Side-chain replacements in a nanobody against an ATP/GTP-binding protein

The target, an ATP/GTP-binding protein from leotiomyceta: MAAPEQQPSKPVIPDVLVPLLQRTEADPRPIVVMTCGIAGAGKSTLAKAIAASPHNFTRLSIDNILFSRHGLYGTDYPPSLLATYQDEADSIFHSETKSQLLEKINLVLDRAFYAKADRDEYRSLAEQAGARVVLVFLEASRDVLWRRIQQRKAAGRDADSALEIPEELLDSYLAGFERPVGEGEVVLQVA

The starting binder, a 123-residue nanobody: EVQLLESGGGEVQPGGSLRLSCAASGFTLKDFGMSWYRQAPGKQREWVSVILVLGTTNYAESVKGRFTISRDNAKNTLYLQMSSLRAEDTAVYYCAKGSSPLYPYSERRYSYWGQGTLVTVKP

Computed backbone of the complex, before any changes:
Amino acid sequence: MAAPEQQPSKPVIPDVLVPLLQRTEADPRPIVVMTCGIAGAGKSTLAKAIAASPHNFTRLSIDNILFSRHGLYGTDYPPSLLATYQDEADSIFHSETKSQLLEKINLVLDRAFYAKADRDEYRSLAEQAGARVVLVFLEASRDVLWRRIQQRKAAGRDADSALEIPEELLDSYLAGFERPVGEGEVVLQVA
Amino acid sequence: EVQLLESGGGEVQPGGSLRLSCAASGFTLKDFGMSWYRQAPGKQREWVSVILVLGTTNYAESVKGRFTISRDNAKNTLYLQMSSLRAEDTAVYYCAKGSSPLYPYSERRYSYWGQGTLVTVKP
């Protein structure tokens, strides 16, 4: 679901990204976009916009893997199974990423990429497969993240908002987040 | 600097109990998923238990009902209370810190590990 202050009828890719999403004669490598940011930052909105663009991107979403297999947290499975299902989704995402890289297609990897080690792992996978990586960090203040989480909750739950995120969990995410620094990231400020 | 220091291992008779501790420094333990793993000689390291950011716990089927994971946030320490110990529980036990609050069961998501503490259950 698009943010309420955005124009939801037209997906928007920030101008700074547009030239990075095109394979050119000078650099014909497949492109792997890695989204990075905390829940509520707009990663899935951006990833969907990229997948809908004429740049021929395939979207792989870790939240969609979990949702398609198990549905909604608290409704379709008890909280005690969340961690098991997250682990399953992480393993499937990893295997599917490796498989899709063999196809030499443009990919957008739609997950939080919270940890530098996680970003390093997927960057290495992509580059060893002959792709170039575009790391996009969606930076937002705590207040913006909290507002967006509340707005998504009020709008109904789907794959991109299946986990209910209490304020305490958001604070833990903020405390543990390993912000990209010197990783070639494109920083997008989210309002 | 992130450090995890396990203690509390030792020799114990079958049916006995031990309490393992993992003192954490360099980070706030409650902000991450924390796990215990173990490795018996000649075997792959296996997951034992996890405590998640919001306090939810889970256990491998082989230890369920016998082991209890807990934490003391004031002491920044993780615990594993083990009871009804069996010969097959003999292993080096490791404390592990998740790299984020997400995906706490995947071993590749654990970025920092202690050096381990040996638990030996006598025949």

The site is mostly helical. It includes an acidic patch formed by the target's Asp87, Asp90, Asp118 and Glu121, and a more hydrophobic surface around its Tyr114, Leu169 and Tyr173. The nanobody meets it with the loops CDR1, CDR2 and CDR3. Numbering is sequential along each chain and follows no antibody scheme.

Nothing here is measured in a lab: all structures and outcomes are computed predictions. Each design is made from the best so far, the incumbent, and only an improvement is carried forward.

Problem: With N58D in CDR2 and L102I in CDR3, does the binder become less sticky toward the target?

Solution: No, it is predicted to be about equally sticky, so the start remains the incumbent. Binder residue 58 only grazes the target in either form, and isoleucine at 102 rests against the target's Tyr173 as its isomer leucine does.

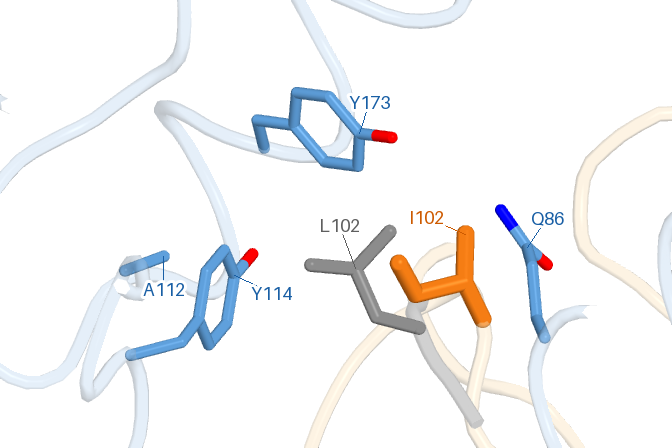
L102I beside target Gln86, Tyr114 and Tyr173, with the old side chain gray, the new one orange and target residues blue. Each close-up shows one of several predicted models, with close polar atoms joined by dashes; the discussion ignores those that don't recur across predictions.

Problem: Is the design with S99R and P104G, both in CDR3, expected to keep, gain or lose binding?

Solution: It is expected to gain a great deal, and becomes the incumbent. The binder's Ser99 hardly reaches the target, whereas Arg99 lies against target Ala115 and Ala117 and forms salt bridges with Asp118 and Glu121. Gly104 gives up proline's packing on target Ala83 but may let the loop settle, since its neighbours Tyr103 and Tyr105 gain hydrogen bonds to target Gln86 and Thr84. This design cannot divide the credit between the replacements.

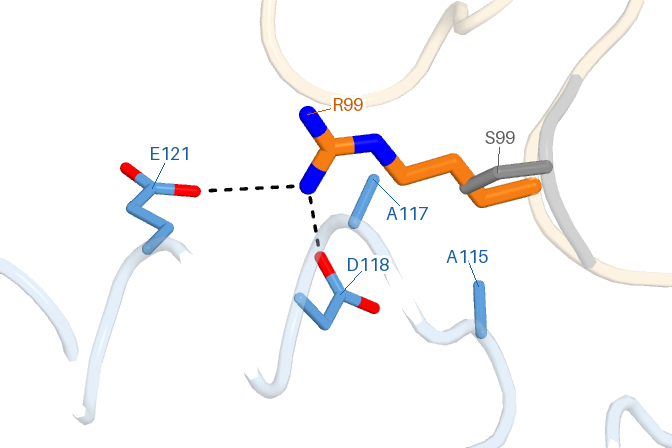
S99R beside target Ala115, Ala117, Asp118 and Glu121.

Problem: Is T56I, in CDR2, affinity-enhancing, affinity-reducing or affinity-neutral?

Solution: Affinity-enhancing in the prediction, so it joins the incumbent. The binder's Thr56 merely brushes target Pro79 and Ser80, while Ile56 packs against target Tyr73. A wholly nonpolar side chain probably suits that aromatic ring better.

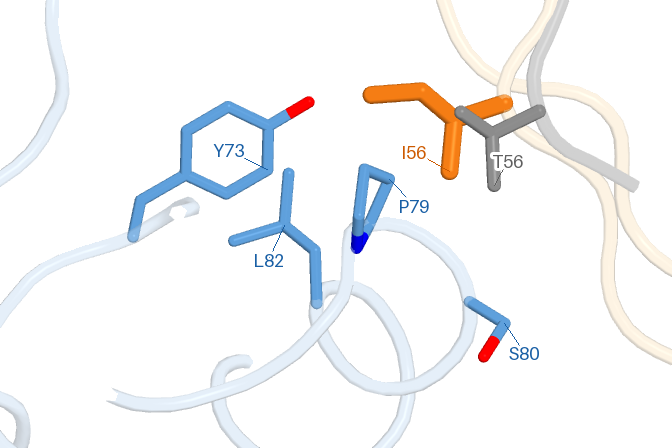
T56I beside target Tyr73, Pro79, Ser80 and Leu82.

Problem: Do S100D and S106F, in CDR3, make the binder less sticky?

Solution: Yes, far less sticky by prediction, and both are dropped. The binder's Asp100 still meets target Tyr114, but Phe106 loses serine's backbone hydrogen bond to target Asp87 and finds no lasting partner. Binder Tyr103 also loses contact with target Ile62. The bulky ring, the added negative charge on the approach to an acidic site, or both could be responsible.

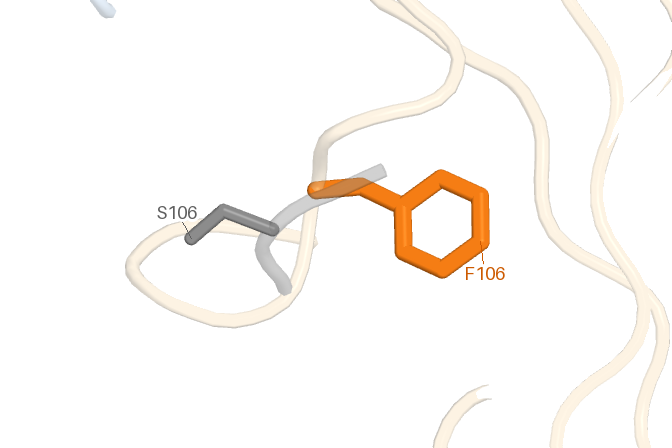
S106F, with the old binder laid onto the new pose and no target residue near enough to draw.

Problem: Should we expect N58D in CDR2 with R108K in CDR3 to keep, gain or lose binding?

Solution: A loss is expected, and the incumbent stands. By now the binder's Asn58 hydrogen-bonds to target Thr84 and the backbone of Ser80, and Asp58 loses those bonds. Binder Lys108 retains arginine's salt bridge to target Glu121 but not its contacts with Asp90 and His94. Either loss may matter.

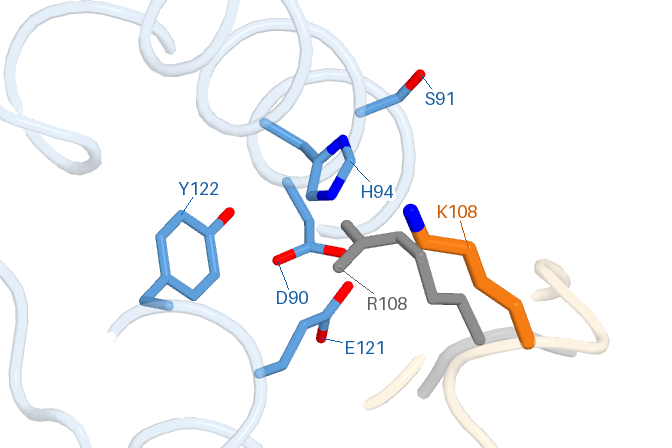
R108K beside target Asp90, His94 and Glu121.

Problem: How would you categorise the CDR3 pair R99G and Y105D: enhancing, reducing or neutral for affinity?

Solution: It is computed to reduce affinity, and is set aside. The binder's Gly99 has no side chain to reach target Asp118 and Glu121. Its Asp105 trades tyrosine's contacts with target Ala83 and Thr84 for a negative charge near Asp87. Lost contacts and repulsion are both plausible causes.

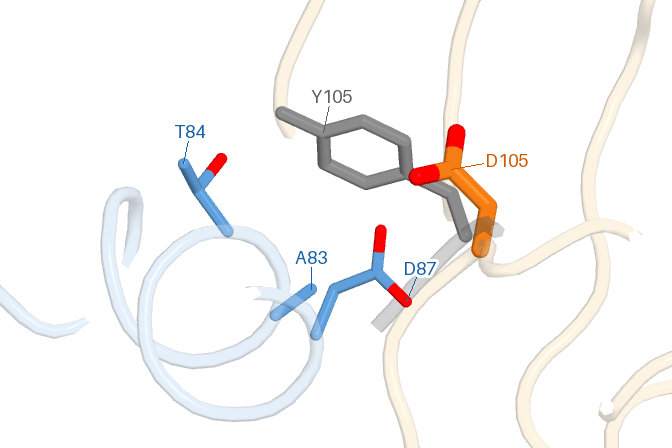
Y105D beside target Ala83, Thr84 and Asp87.

Problem: With Y103S and S111G in CDR3, is the binder any less sticky?

Solution: No, it is modelled as about equally sticky, and the incumbent stays. The binder's Tyr103 packs against target Ile62 and hydrogen-bonds to Asp63 and Gln86, and serine keeps none of this. Binder Ser111 has little contact to lose. The tyrosine may be dispensable, or new packing by binder Ile56 and Leu102 on target Pro79 and Leu82 may compensate.

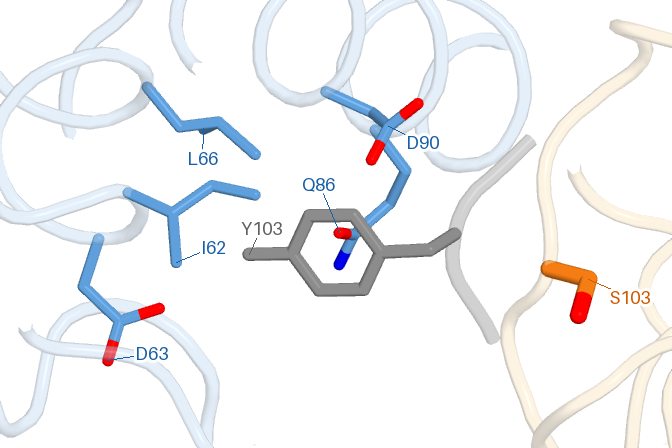
Y103S beside target Ile62, Asp63 and Gln86.

Problem: Is binding likely to be kept, gained or lost with S100V and Y103S in CDR3?

Solution: Kept, according to the prediction, which leaves the incumbent in place. The binder's Val100 sits against target Tyr114 as serine does, and its Ser103 only skims target Ala83. Again the large ring at 103 seems unnecessary.

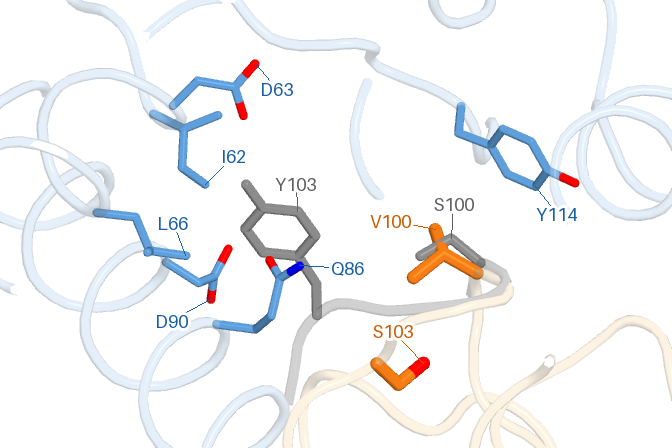
Y103S and S100V beside target Ile62, Asp63, Gln86 and Tyr114.

Problem: Does G104R, in CDR3, count as affinity-enhancing, affinity-reducing or affinity-neutral?

Solution: Affinity-reducing, as modelled, so glycine stays. The binder's Arg104 packs against target Ala83 and Asp87, which glycine scarcely touches, but the backbone hydrogen bond between binder Tyr103 and target Gln86 disappears. A side chain here may disturb the loop's shape, even when its charge complements the target.

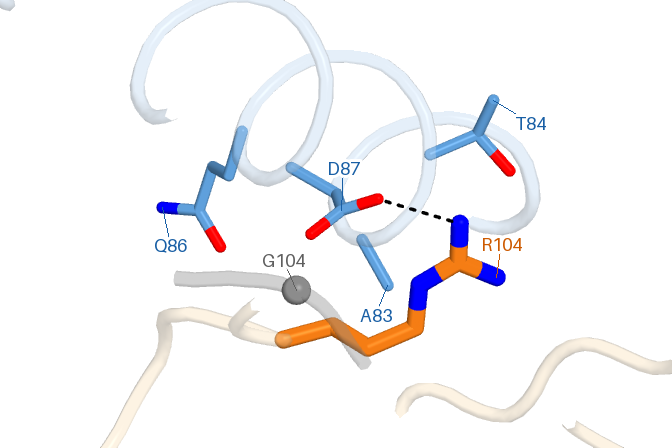
G104R beside target Ala83, Gln86 and Asp87.

Problem: Does the binder become less sticky when CDR3 carries Y103V and G104K?

Solution: Yes, it is predicted to be less sticky, and neither is kept. The binder's Val103 loses tyrosine's hold on target Ile62, Asp63 and Gln86, while its Lys104 lies along target Gln86, Asp87 and Asp90. Since other designs tolerate losing Tyr103, the lysine is the likelier cause.

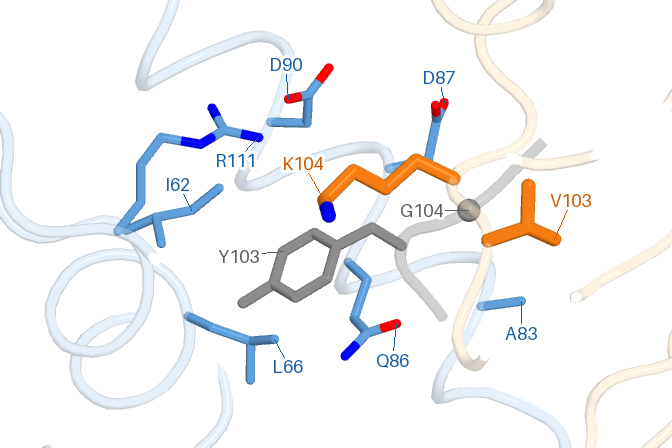
Y103V and G104K beside target Ile62, Gln86, Asp87 and Asp90.

Problem: Is the CDR3 combination of Y103S and Y105V expected to keep, gain or lose binding?

Solution: It is expected to gain binding, and becomes the incumbent. The binder's Ser103 and Val105 touch the target only lightly, while its Ile56 and Leu102 gain packing on target Pro79 and Leu82. Those gains also appear in the neutral Y103S designs, so the comparison points toward Y105V, at least alongside Ser103, but the contacts do not explain the improvement.

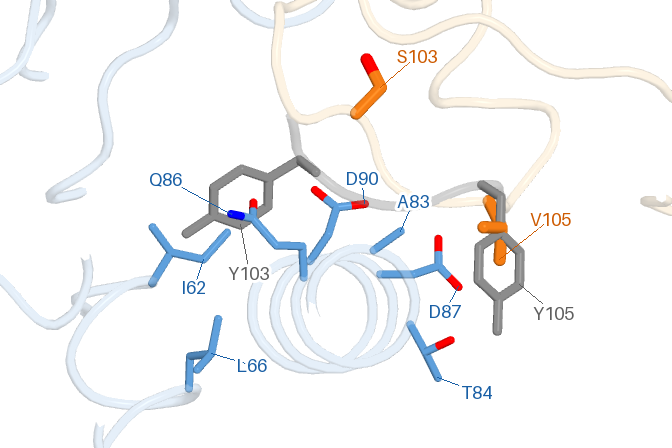
Y103S and Y105V beside target Ile62, Ala83, Thr84, Gln86 and Asp87.

Problem: Which category fits F32L in CDR1 with I56W in CDR2: affinity-enhancing, affinity-reducing or affinity-neutral?

Solution: Strongly affinity-reducing in the prediction, so the incumbent holds. The binder's Leu32 loses phenylalanine's packing on target Gly176, where the lack of a side chain can let a flat ring lie close. Binder Trp56 keeps target Tyr73 and Pro79 and adds Leu82, yet may be too bulky. The two effects cannot be separated.

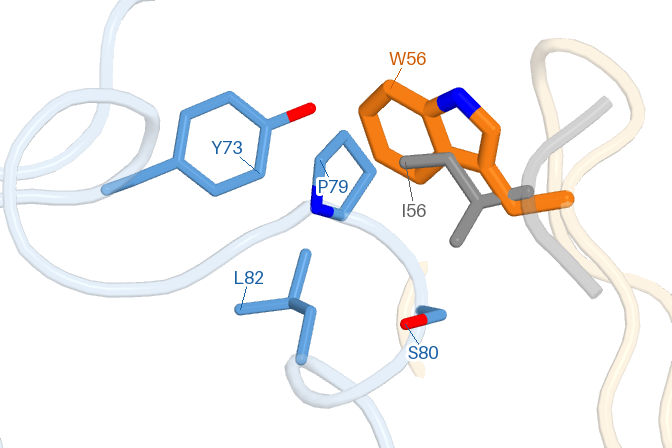
I56W beside target Tyr73, Pro79 and Leu82.

Problem: Do G104N and V105E, in CDR3, leave the binder less sticky?

Solution: Yes, its computed stickiness falls, and both are dropped. The binder's Asn104 meets target Gln86 and Asp87, and its Glu105 hydrogen-bonds to target Thr84, but its Ser106 loses a hydrogen bond to target Asp87. Giving up glycine's flexibility, or bringing an acid toward an acidic helix, may outweigh the added contact.

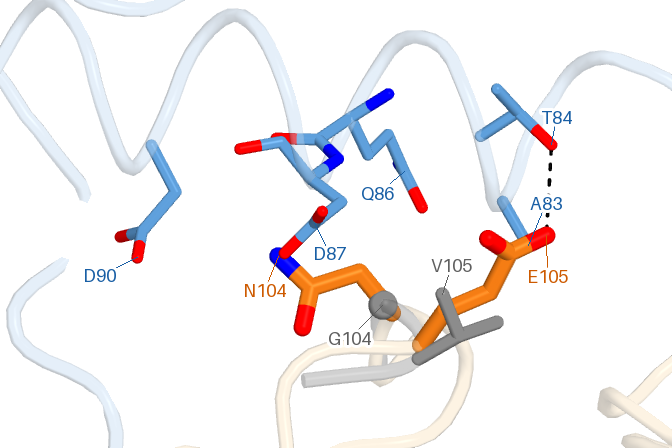
V105E and G104N beside target Thr84, Gln86 and Asp87.

Problem: Would you expect G104Y with S106Y, in CDR3, to keep, gain or lose binding?

Solution: A large loss is predicted, and the incumbent is unchanged. The binder's Tyr104 rests on target Asp87 and Asp90, and its Tyr106 keeps the backbone hydrogen bond to Asp87 but loses serine's side-chain bond. Two large rings probably crowd this charged surface.

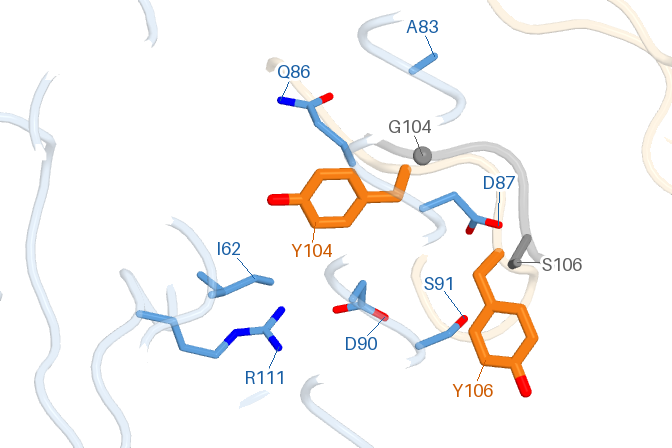
G104Y and S106Y beside target Gln86, Asp87 and Asp90.

Problem: Is D31N in CDR1 with R108K in CDR3 enhancing, reducing or neutral for affinity?

Solution: About neutral, as computed, so neither is adopted. The binder's Asn31 preserves aspartate's hydrogen bond to target Ser172, and its residue 108 switches salt-bridge partner from target Asp90 to Glu121. This tolerance hints that N58D contributes to the earlier loss with R108K, although the incumbent differs.

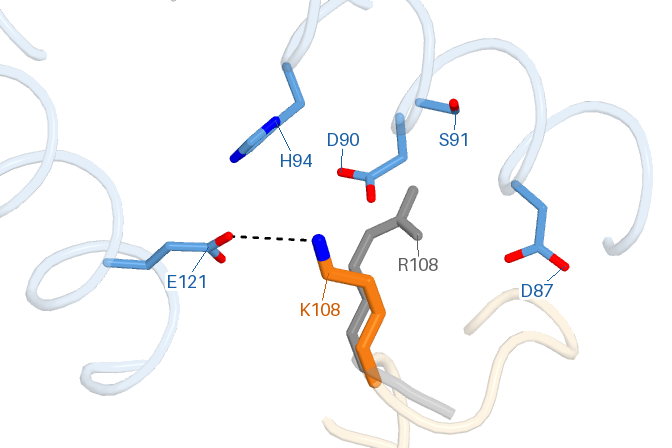
R108K beside target Asp90, His94 and Glu121.

Problem: With K30N in CDR1, does the binder become less sticky?

Solution: No, predicted stickiness is about the same, and the incumbent remains. Lysine and asparagine alike only graze target Ser172, so there is probably little to gain or lose.

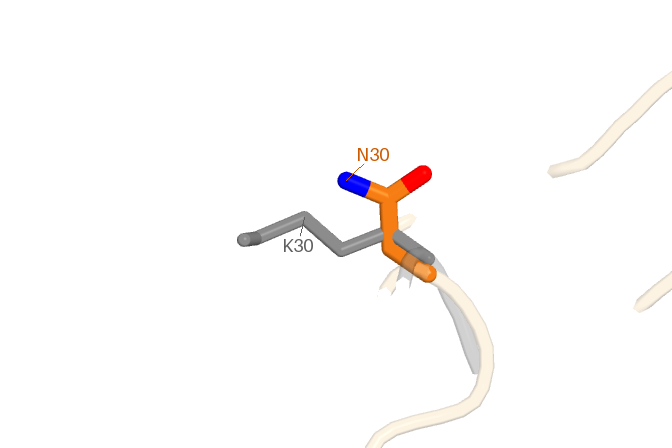
K30N, with no target residue near enough to draw.

Problem: Is R99Q, in CDR3, expected to keep, gain or lose binding?

Solution: It is expected to keep it, and the incumbent retains arginine. The binder's Gln99 still packs against target Ala115 but loses the salt bridges to Asp118 and Glu121, which therefore seem inessential. Binder Arg109 picks up a bridge to target Glu121 and may compensate.

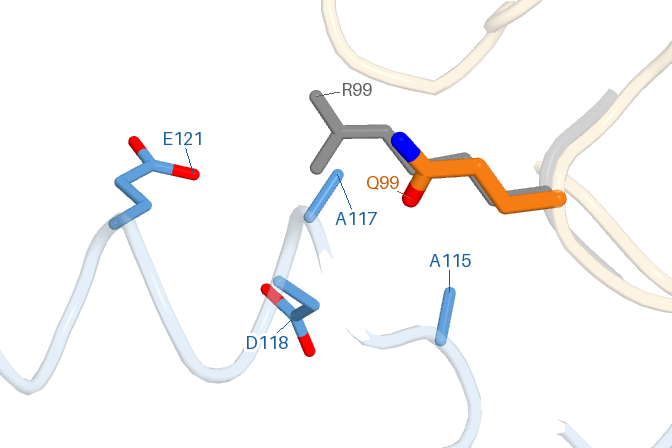
R99Q beside target Ala115, Ala117, Asp118 and Glu121.

The best design overall carries T56I, S99R, Y103S, P104G and Y105V. It ranks far above the start in predicted binding, and its interface is modelled with confidence.

Its sequence: EVQLLESGGGEVQPGGSLRLSCAASGFTLKDFGMSWYRQAPGKQREWVSVILVLGITNYAESVKGRFTISRDNAKNTLYLQMSSLRAEDTAVYYCAKGRSPLSGVSERRYSYWGQGTLVTVKP

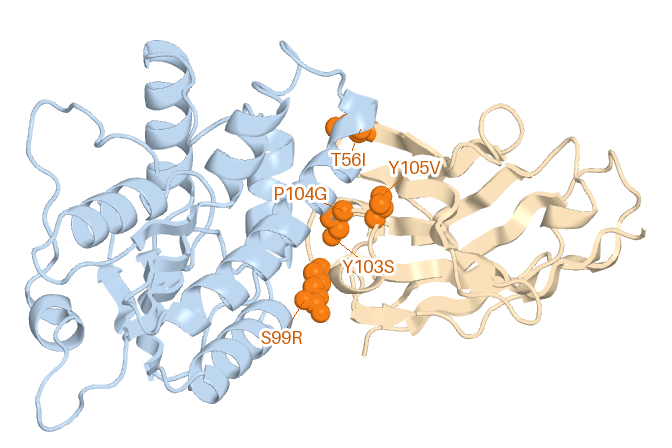
The whole final complex, with the target pale blue, the binder pale orange and side chains that differ from the start as orange spheres.

Against this target, the predictions favor nonpolar packing paired with positive charge at the acidic patch. The clearest single gain is a medium-sized hydrophobic side chain, isoleucine, at binder position 56, by target Tyr73 and Pro79. The binder's Val53, Leu54 and Leu102 gather around target Leu169, its Pro101 meets target Tyr114 and Tyr173, and its Phe32 covers target Gly176. Arginines at binder positions 99, 108 and 109 face the acids, though glutamine serves at 99 and lysine can serve at 108. Binder Asp31 and Asn58 add hydrogen bonds to target Ser172 and Ser80.

Along the target helix bearing Asp87, the predictions favor small binder residues: glycine at 104, valine at 105 and a hydrogen-bonding serine at 106, with serine sufficient at 103. They disfavor a side chain at 104 and, on the evidence of paired replacements only, acids at 105, aromatic rings at 106, and leucine at 32 together with tryptophan at 56. On this helix, more contact often comes with weaker predicted binding.